# Side-chain replacements in a minibinder against 3,4-dihydroxy-2-butanone 4-phosphate synthase

The target was 3,4-dihydroxy-2-butanone 4-phosphate synthase, an enzyme of riboflavin biosynthesis. Its site consisted mostly of loops, with contributions from helices and strands.

Target sequence: MAALDTSVDAAIDAFRDGRPVLVHDFADREGEVDIVYPARSVTPADVARMRSDAGGLICVALSHEVATAFDLPFLVDELDHPAADGGDLGYDSRSSFSLPVNHRDTYTGITDDDRARTIAELGHAAADPDNTDFAAEFRAPGHVHVLRAAPSLADRKGHTELGIALAAAADREPAAVVCEMLDEETGGARSVADARAYADRHDLVFVEGAALVDELA

Starting binder, 67 residues in three helices and their loops: GRRRRFGRRSREYRAQLRLKLLFMLDFDLAELDAAQNDPEYRERYTPKDVERIREEINFYRRRLRRF

Predicted complex (target, then binder):
């Protein structure tokens, strides 16, 4: 059907223009919808939207190559706790979370202005990672979560990797915001139907993660 | 067969999610304490900043109750 093919193209066009996209994950993973932004274009108004309309954690996904260049760890590997000893886990079984950070030019790091600054600066840094001194620009801990994407969609198909794949297809730097859309009443994931209605009301693209995998993997 | 690998994958994800939530809760509680009791931090944090930290603490506590 033409609508499915055009949804991936529309998502790429939206990302290219700095606009967000709603992405629905596979049912056999988390089965949730995230609002996804190209990181470099995020504004304080975008942070306010994520806080008020989505409600999930505001995370910046970095590509595998960028995260490696920044020497960013997986958070669980740095915890000195018996519960964190999971052995050798593959990318598909491992949490993507790295350090939470603030950009050093922010004040408290928690305001919409400060989080937008941290997010946009992560996007800026991702465009030229080999010339970035991450510790000189960012400090941990902070109020923006960083995620390490797996090397490819073949390795992992979460929102982290889907966001990076979208950024790549849109010819943008390899940094994407992912923020889960929650149901305010239950505190759990917002239904797909409600997320689609939100996209329609706000003139946003809604795309299936499976369609992204089929076209971009 | 209907619920083949959901239980194990789900437990592993929940365990990792729980650890992340505990780490972030600890960070926010330490930040809140500093914002209230450390003179250097109190000058930096407005009442709105403190409110946002409390909202995050409440979010993490609610999510942790599901474990």
């Amino acid at each position: 059907m033409a609508a499915l093919d055009t949804s991936v193209d529309a998502a790429i066009d939206a990302f290219r223009d700095g606009r967000p996209v709603l992405v629905h994950d596979f049912a056999d993973r988390e089965g949730e919808v995230d609002i996804v932004y190209p990181a470099r274009s995020v504004t304080p108004a975008d942070v306010a939207r994520m806080r008020s309309d989505a409600g999930g954690l505001i995370c910046v996904a970095l590509s595998h190559e960028v995260a490696t260049a920044f020497d960013l760890p997986f958070l669980v590997d740095e915890l000195d706790h018996p519960a964190a000893d999971g052995g050798d886990l593959g990318y598909d079984s491992r949490s993507s979370f790295s350090l939470p950070v603030n950009h050093r030019d922010t004040y408290t790091g928690i305001t919409d202005d400060d989080r937008a600054r941290t997010i946009a600066e992560l996007g800026h840094a991702a465009a030229d990672p080999d010339n970035t001194d991450f510790a000189a620009e960012f400090r941990a801990p902070g109020h923006v979560h960083v995620l390490r994407a797996a090397p490819s969609l073949a390795d992992r198909k979460g929102h982290t990797e889907l966001g990076i794949a979208l950024a790549a297809a849109a010819d943008r730097e390899p940094a994407a915001v992912v923020c889960e859309m929650l149901d305010e009443e239950t505190g759990g994931a917002r239904s797909v139907a409600d997320a689609r209605a939100y996209a329609d009301r706000h003139d946003l693209v809604f795309v299936e993660g499976a369609a992204l995998v089929d076209e971009l993997a | 067969g209907r619920r083949r690998r959901f239980g194990r994958r789900s437990r592993e994800y929940r365990a990792q999610l729980r650890l992340k939530l505990l780490f972030m809760l600890d960070f926010d509680l330490a930040e809140l304490d500093a914002a209230q009791n450390d003179p250097e931090y109190r000058e930096r944090y407005t009442p709105k900043d403190v409110e946002r930290i409390r909202e995050e603490i409440n979010f993490y506590r609610r999510r942790l109750r599901r474990f």

All structures and effects described here were predicted computationally, and none was verified by experiment. Each variant was compared with its parent, the best design up to that point.

## Polar contacts around target H143

The predicted outcome of R9M/E56A for engagement of the target was a loss. In the parent, binder E56 on helix 3 formed a salt bridge with target R115, hydrogen-bonded to target H143 and lay against target I110. Binder R9, on helix 1, sat near the like-charged target R29. The variant could not be placed reliably on the target. Losing the glutamate's polar contacts may have outweighed any relief of repulsion, although the replacements were not separated.

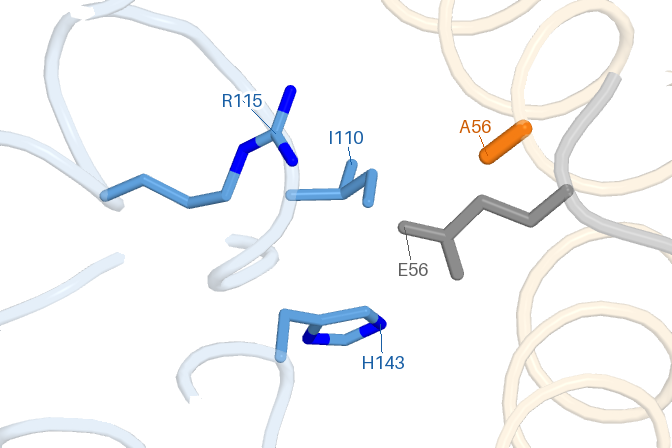
E56A with target I110, R115 and H143, showing the old side chain in gray, the new in orange and target residues in blue. In every panel, a dashed line is a polar contact in that particular model; the discussion ignores those that don't recur across predictions.

In the model, F23Y/E31Q appeared to compromise binding. On helix 1, binder F23 had rested among target L75, L79 and P100, while binder E31 hydrogen-bonded to target H143. The variant's position was again uncertain. A hydroxyl in nonpolar surroundings could have been costly, as could a neutral amide in place of the histidine's charged partner.

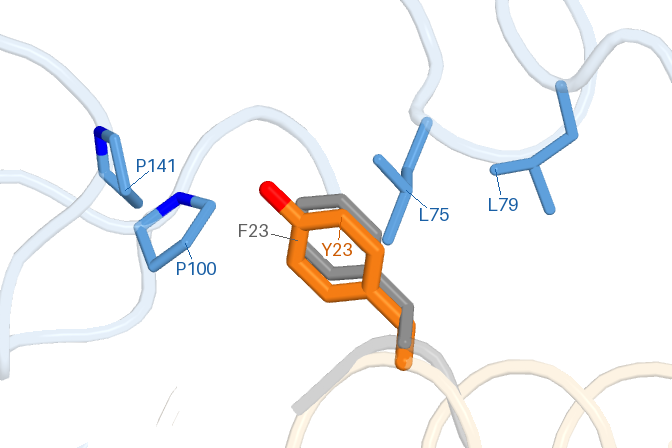
F23Y, laid onto the parent's pose, with target L75, L79, P100 and P141.

## The nonpolar surface from target L57 to P141

Within the binder, K20A greatly increased predicted affinity. The helix 1 lysine had lain against target L75 and F97, and alanine retained only the F97 contact. The binder shifted: its Q16 left target S95 to hydrogen-bond with S96, its I53 reached target I110, and its L19 lost target A83. Removing a long, charged side chain from a hydrophobic surface probably let the helix settle more comfortably. This variant became the parent.

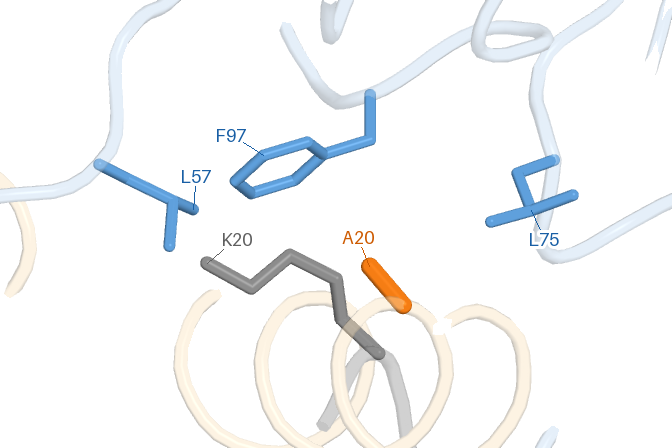
K20A with target L57, L75 and F97.

Following D49G/F59W, computed binding was sharply reduced. On helix 3, binder D49 had contacted target T108 and I110, and binder F59 had covered target G56 and L57. No dependable arrangement emerged for the variant. Glycine may have loosened the helix, or tryptophan may have been too bulky so close to the target's backbone.

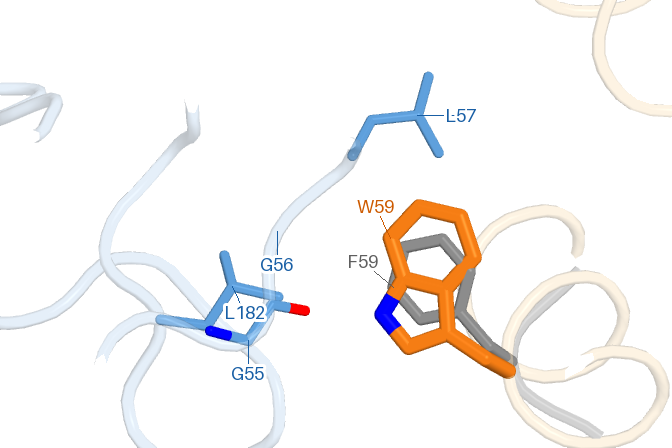
F59W, laid onto the parent's pose, with target G55, G56, L57 and L182.

For E12D/F23L, the predicted binding verdict was strongly unfavorable. Binder F23 had spanned target L75, L79, P100 and P141, whereas leucine reached only L75 and P100. At binder position 12, proximity to the like-charged target D92 gave way to contact with target L89. Binder Q16 also lost its hydrogen bond to target S96, and binder R52 its packing against target R51. Poorer coverage of the hydrophobic patch seemed the likelier cause, but E12D could not be excluded.

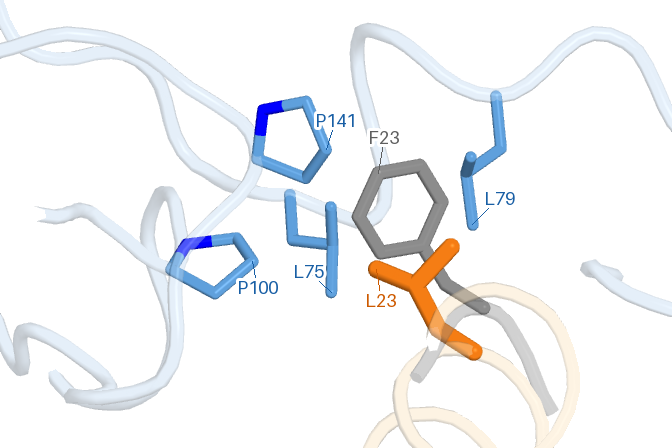
F23L with target L75, L79, P100 and P141.

The binder bearing F27M was expected to stick to the target about as well as the parent. Its helix 1 phenylalanine had lain along target P141, G142 and H143, of which methionine kept only P141. The pose shifted, bringing binder R9 and Y13 onto target S93 and R94, including a backbone hydrogen bond from Y13 to S93. Meanwhile binder Q16, F23 and M24 lost target S96, P141 and P100, respectively. Gains and losses may have cancelled, and the parent was retained.

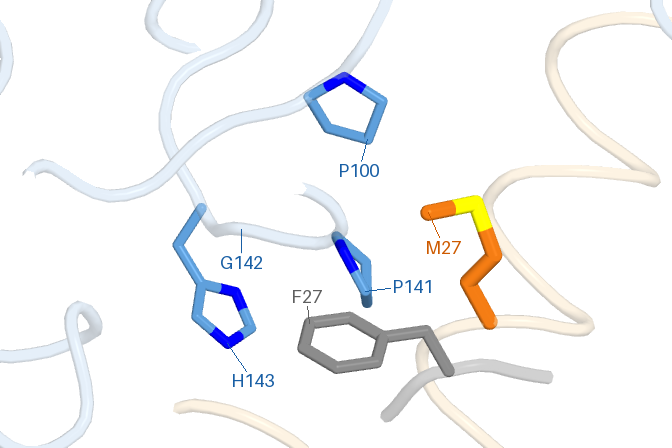
F27M with target P100, P141, G142 and H143.

## The target loop from Y107 to T111

The predicted outcome of R2A/R52M for target engagement was an improvement. Binder R52, on helix 3, had formed a salt bridge with target D112 but also sat beside the positive target R51. Methionine gave up the bridge, kept contact with target R51 and I110, and added T111. Elsewhere, binder I53 and E56 lost target I110, and binder R9 approached the like-charged target R156. Binder position 2 had no stable contact in either form, so relief of repulsion at 52 was a plausible, though unisolated, explanation. Both replacements were carried forward.

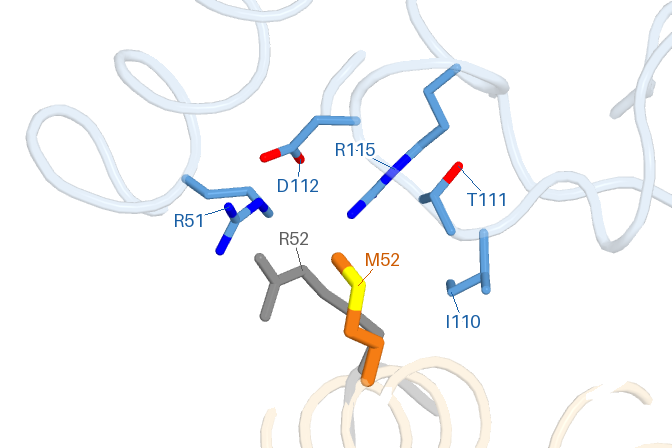
R52M with target R51, I110, T111, D112 and R115.

According to the calculation, R44G appeared to weaken binding. Binder R44, on helix 2, had only grazed target T108, and glycine made no lasting contact. Binder I53 and E56 regained target I110 as binder D49 lost it, and binder R66 reached target G187. These contacts did not explain the loss; glycine may instead have destabilized the helix.

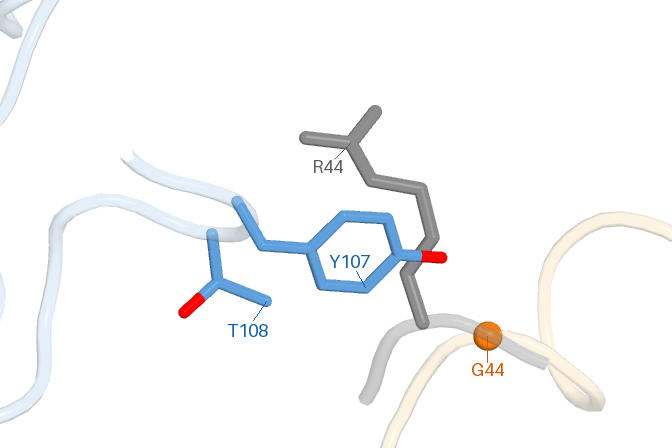
R44G with target Y107 and T108.

## The patches at target P141 and I110

Within the binder, F23I/F27W greatly decreased modelled affinity. Isoleucine kept target L75 and L79 but lost P100 and P141. Tryptophan lay against those prolines, without the phenylalanine's contacts to target G142 and H143. Binder L21 also left target L57, although binder I53 gained target I110. The smaller, branched residue and its larger neighbor apparently fitted this surface less well than the paired phenylalanines.

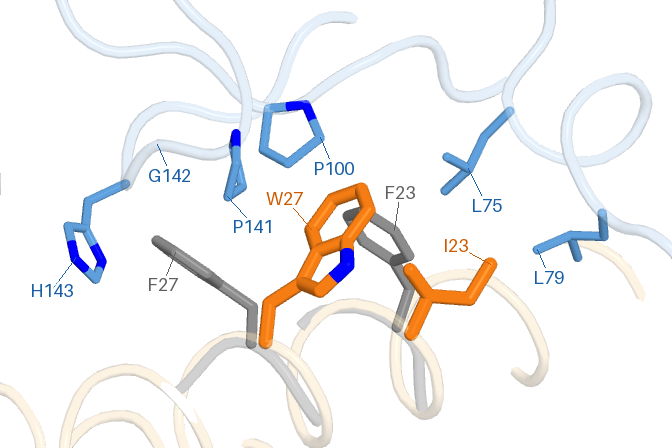
F23I/F27W with target L75, L79, P100, P141, G142 and H143.

Following F27W/M52F, predicted binding was much reduced. Here tryptophan preserved the contacts with target P141, G142 and H143. Binder F52 still met target R51 and I110 but lost T111, while binder D49 left target I110 and binder R66 gained target G187. Such modest changes did not account for so large a loss. Both variants containing W27 fared badly, but neither tested it alone.

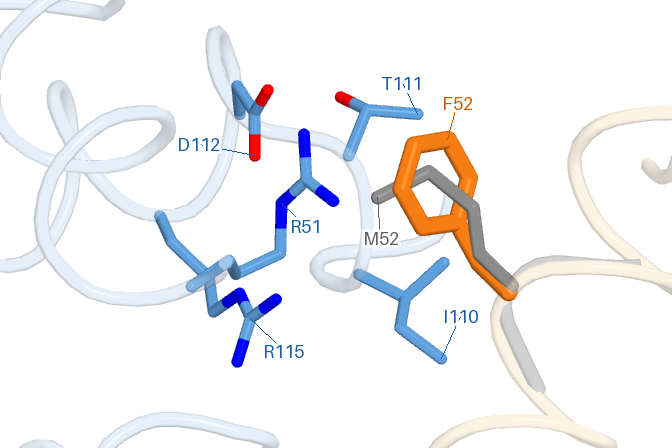
M52F with target R51, I110, T111, D112 and R115.

## The binder's N-terminal loop and helix 1

For F6W/E12A, the computed binding verdict was neutral. Binder F6 had touched target A27, D28 and R29, whereas tryptophan found no consistent partner. Alanine at binder position 12 kept the glutamate's contact with target L89. The loop contact and the acidic group therefore seemed dispensable, and the parent stayed unchanged.

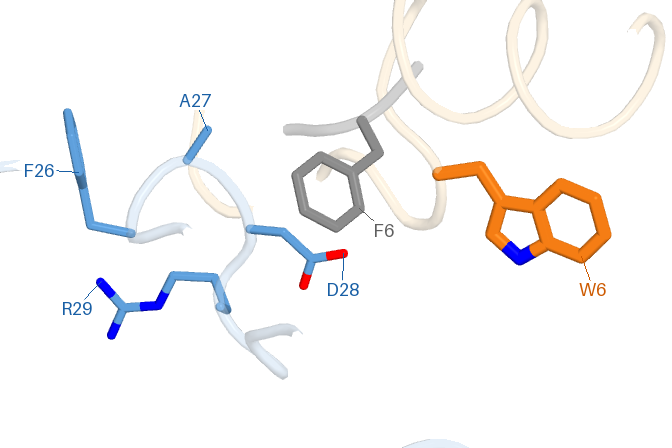
F6W with target F26, A27, D28 and R29.

The binder bearing Q16D/D28Y was predicted to hold the target better than the parent. Binder D16 preserved the glutamine's hydrogen bond to target S96. Binder D28 had merely brushed target H143, but tyrosine settled against both H143 and I110. Binder R44, I53 and Y60 gained target Y107, I110 and L57, respectively, while binder D49 loosened from target T108 and I110 and binder R9 moved away from target R156. The new ring may have filled space between the target's strand and loop, though Q16D could also have contributed. Both replacements entered the parent.

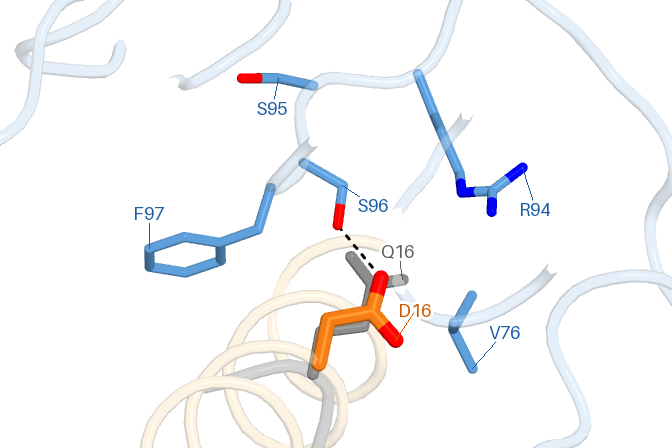
Q16D with target V76, R94, S95, S96 and F97.

Within the binder, R5P/M24S left predicted affinity essentially unaltered. Binder position 5 made no persistent contact before or after. Binder M24 had rested on target P100 and H145, which serine scarcely reached. The methionine's packing thus seemed to contribute little. Neither replacement was kept.

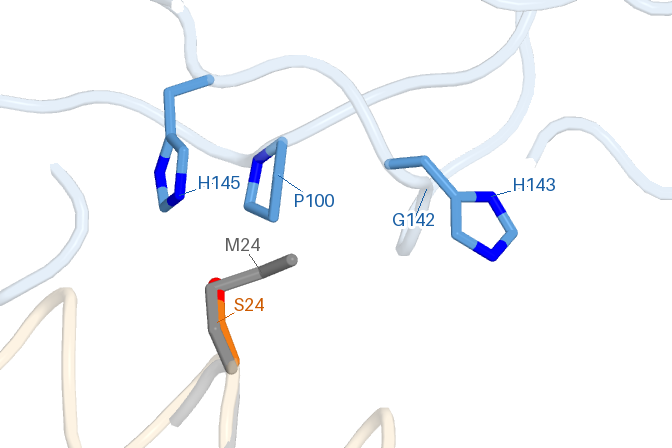
M24S with target P100, G142, H143 and H145.

## The target loops at T108 and F97

Following E12A/D49I, modelled binding was about the same. Isoleucine turned the aspartate's glancing contacts with target T108 and I110 into firmer packing, while alanine lost the glutamate's faint contacts with target L89 and Y91. Packing of binder E31 against target H143 and binder I53 against target I110 also disappeared, perhaps offsetting the gain. The parent was retained.

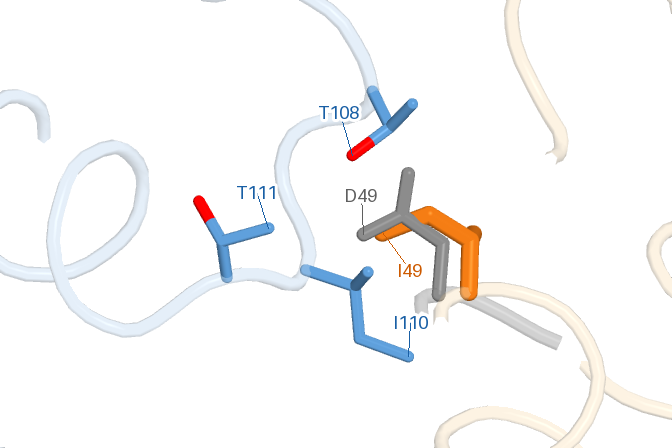
D49I with target T108, I110 and T111.

For L17F/F27E, the predicted verdict on binding was unfavorable. Binder F17 kept the leucine's contact with target F97 and added target L57. Binder E27 held target P141 but lost G142 and H143. Exchanging a flat ring for a carboxylate may have cost packing and required shedding water, although crowding by F17 was also possible.

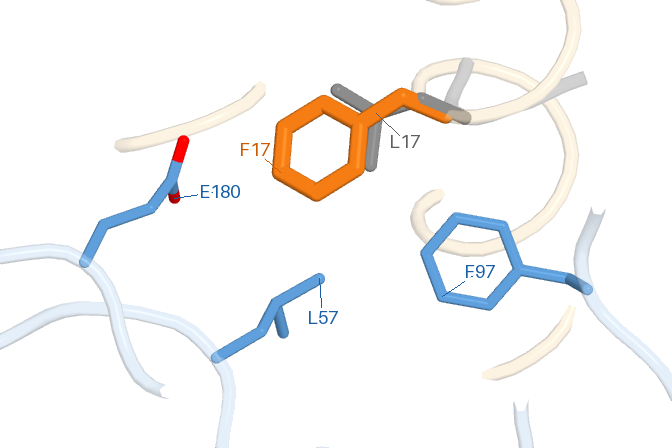
L17F with target L57, F97 and E180.

## The interface as a whole

The best design carried R2A/Q16D/K20A/D28Y/R52M. It was predicted to bind far better than the starting design, with a confidently modelled interface.

Final sequence: GARRRFGRRSREYRADLRLALLFMLDFYLAELDAAQNDPEYRERYTPKDVEMIREEINFYRRRLRRF

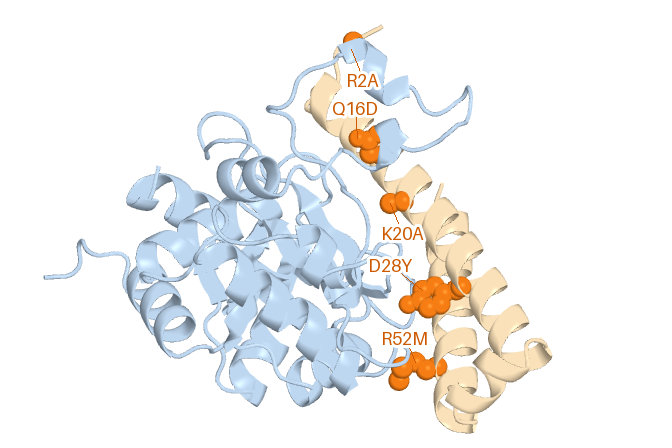
The final complex, with the target in pale blue, the binder in pale orange and side chains that differ from the start as orange spheres.

The predictions favored a largely nonpolar face on binder helix 1. The clearest evidence was for alanine rather than lysine at 20, against target F97. Phenylalanine suited binder position 23, over target L75, P100 and P141: every variant replacing it lost ground, though always alongside another change. At binder position 27, phenylalanine or methionine served, whereas variants with tryptophan or glutamate did worse. Binder Y28, between target I110 and H143, was favored together with binder D16, which hydrogen-bonded to target S96.

On helix 3, the favored design placed a flexible, uncharged M52 against target I110 and the rings of F59 and Y60 against target L57. Its polar links joined binder E56 to target R115, binder R63 to target E180 and binder E31 to target H143. Binder positions 5, 6, 12 and 24 appeared tolerant, and 49 accepted isoleucine. The predictions argued against charge on the hydrophobic face and glycine at helical position 44 and, less directly, against glycine at 49, larger rings at 52 or 59, and removal of the binder's acidic groups at 31 and 56.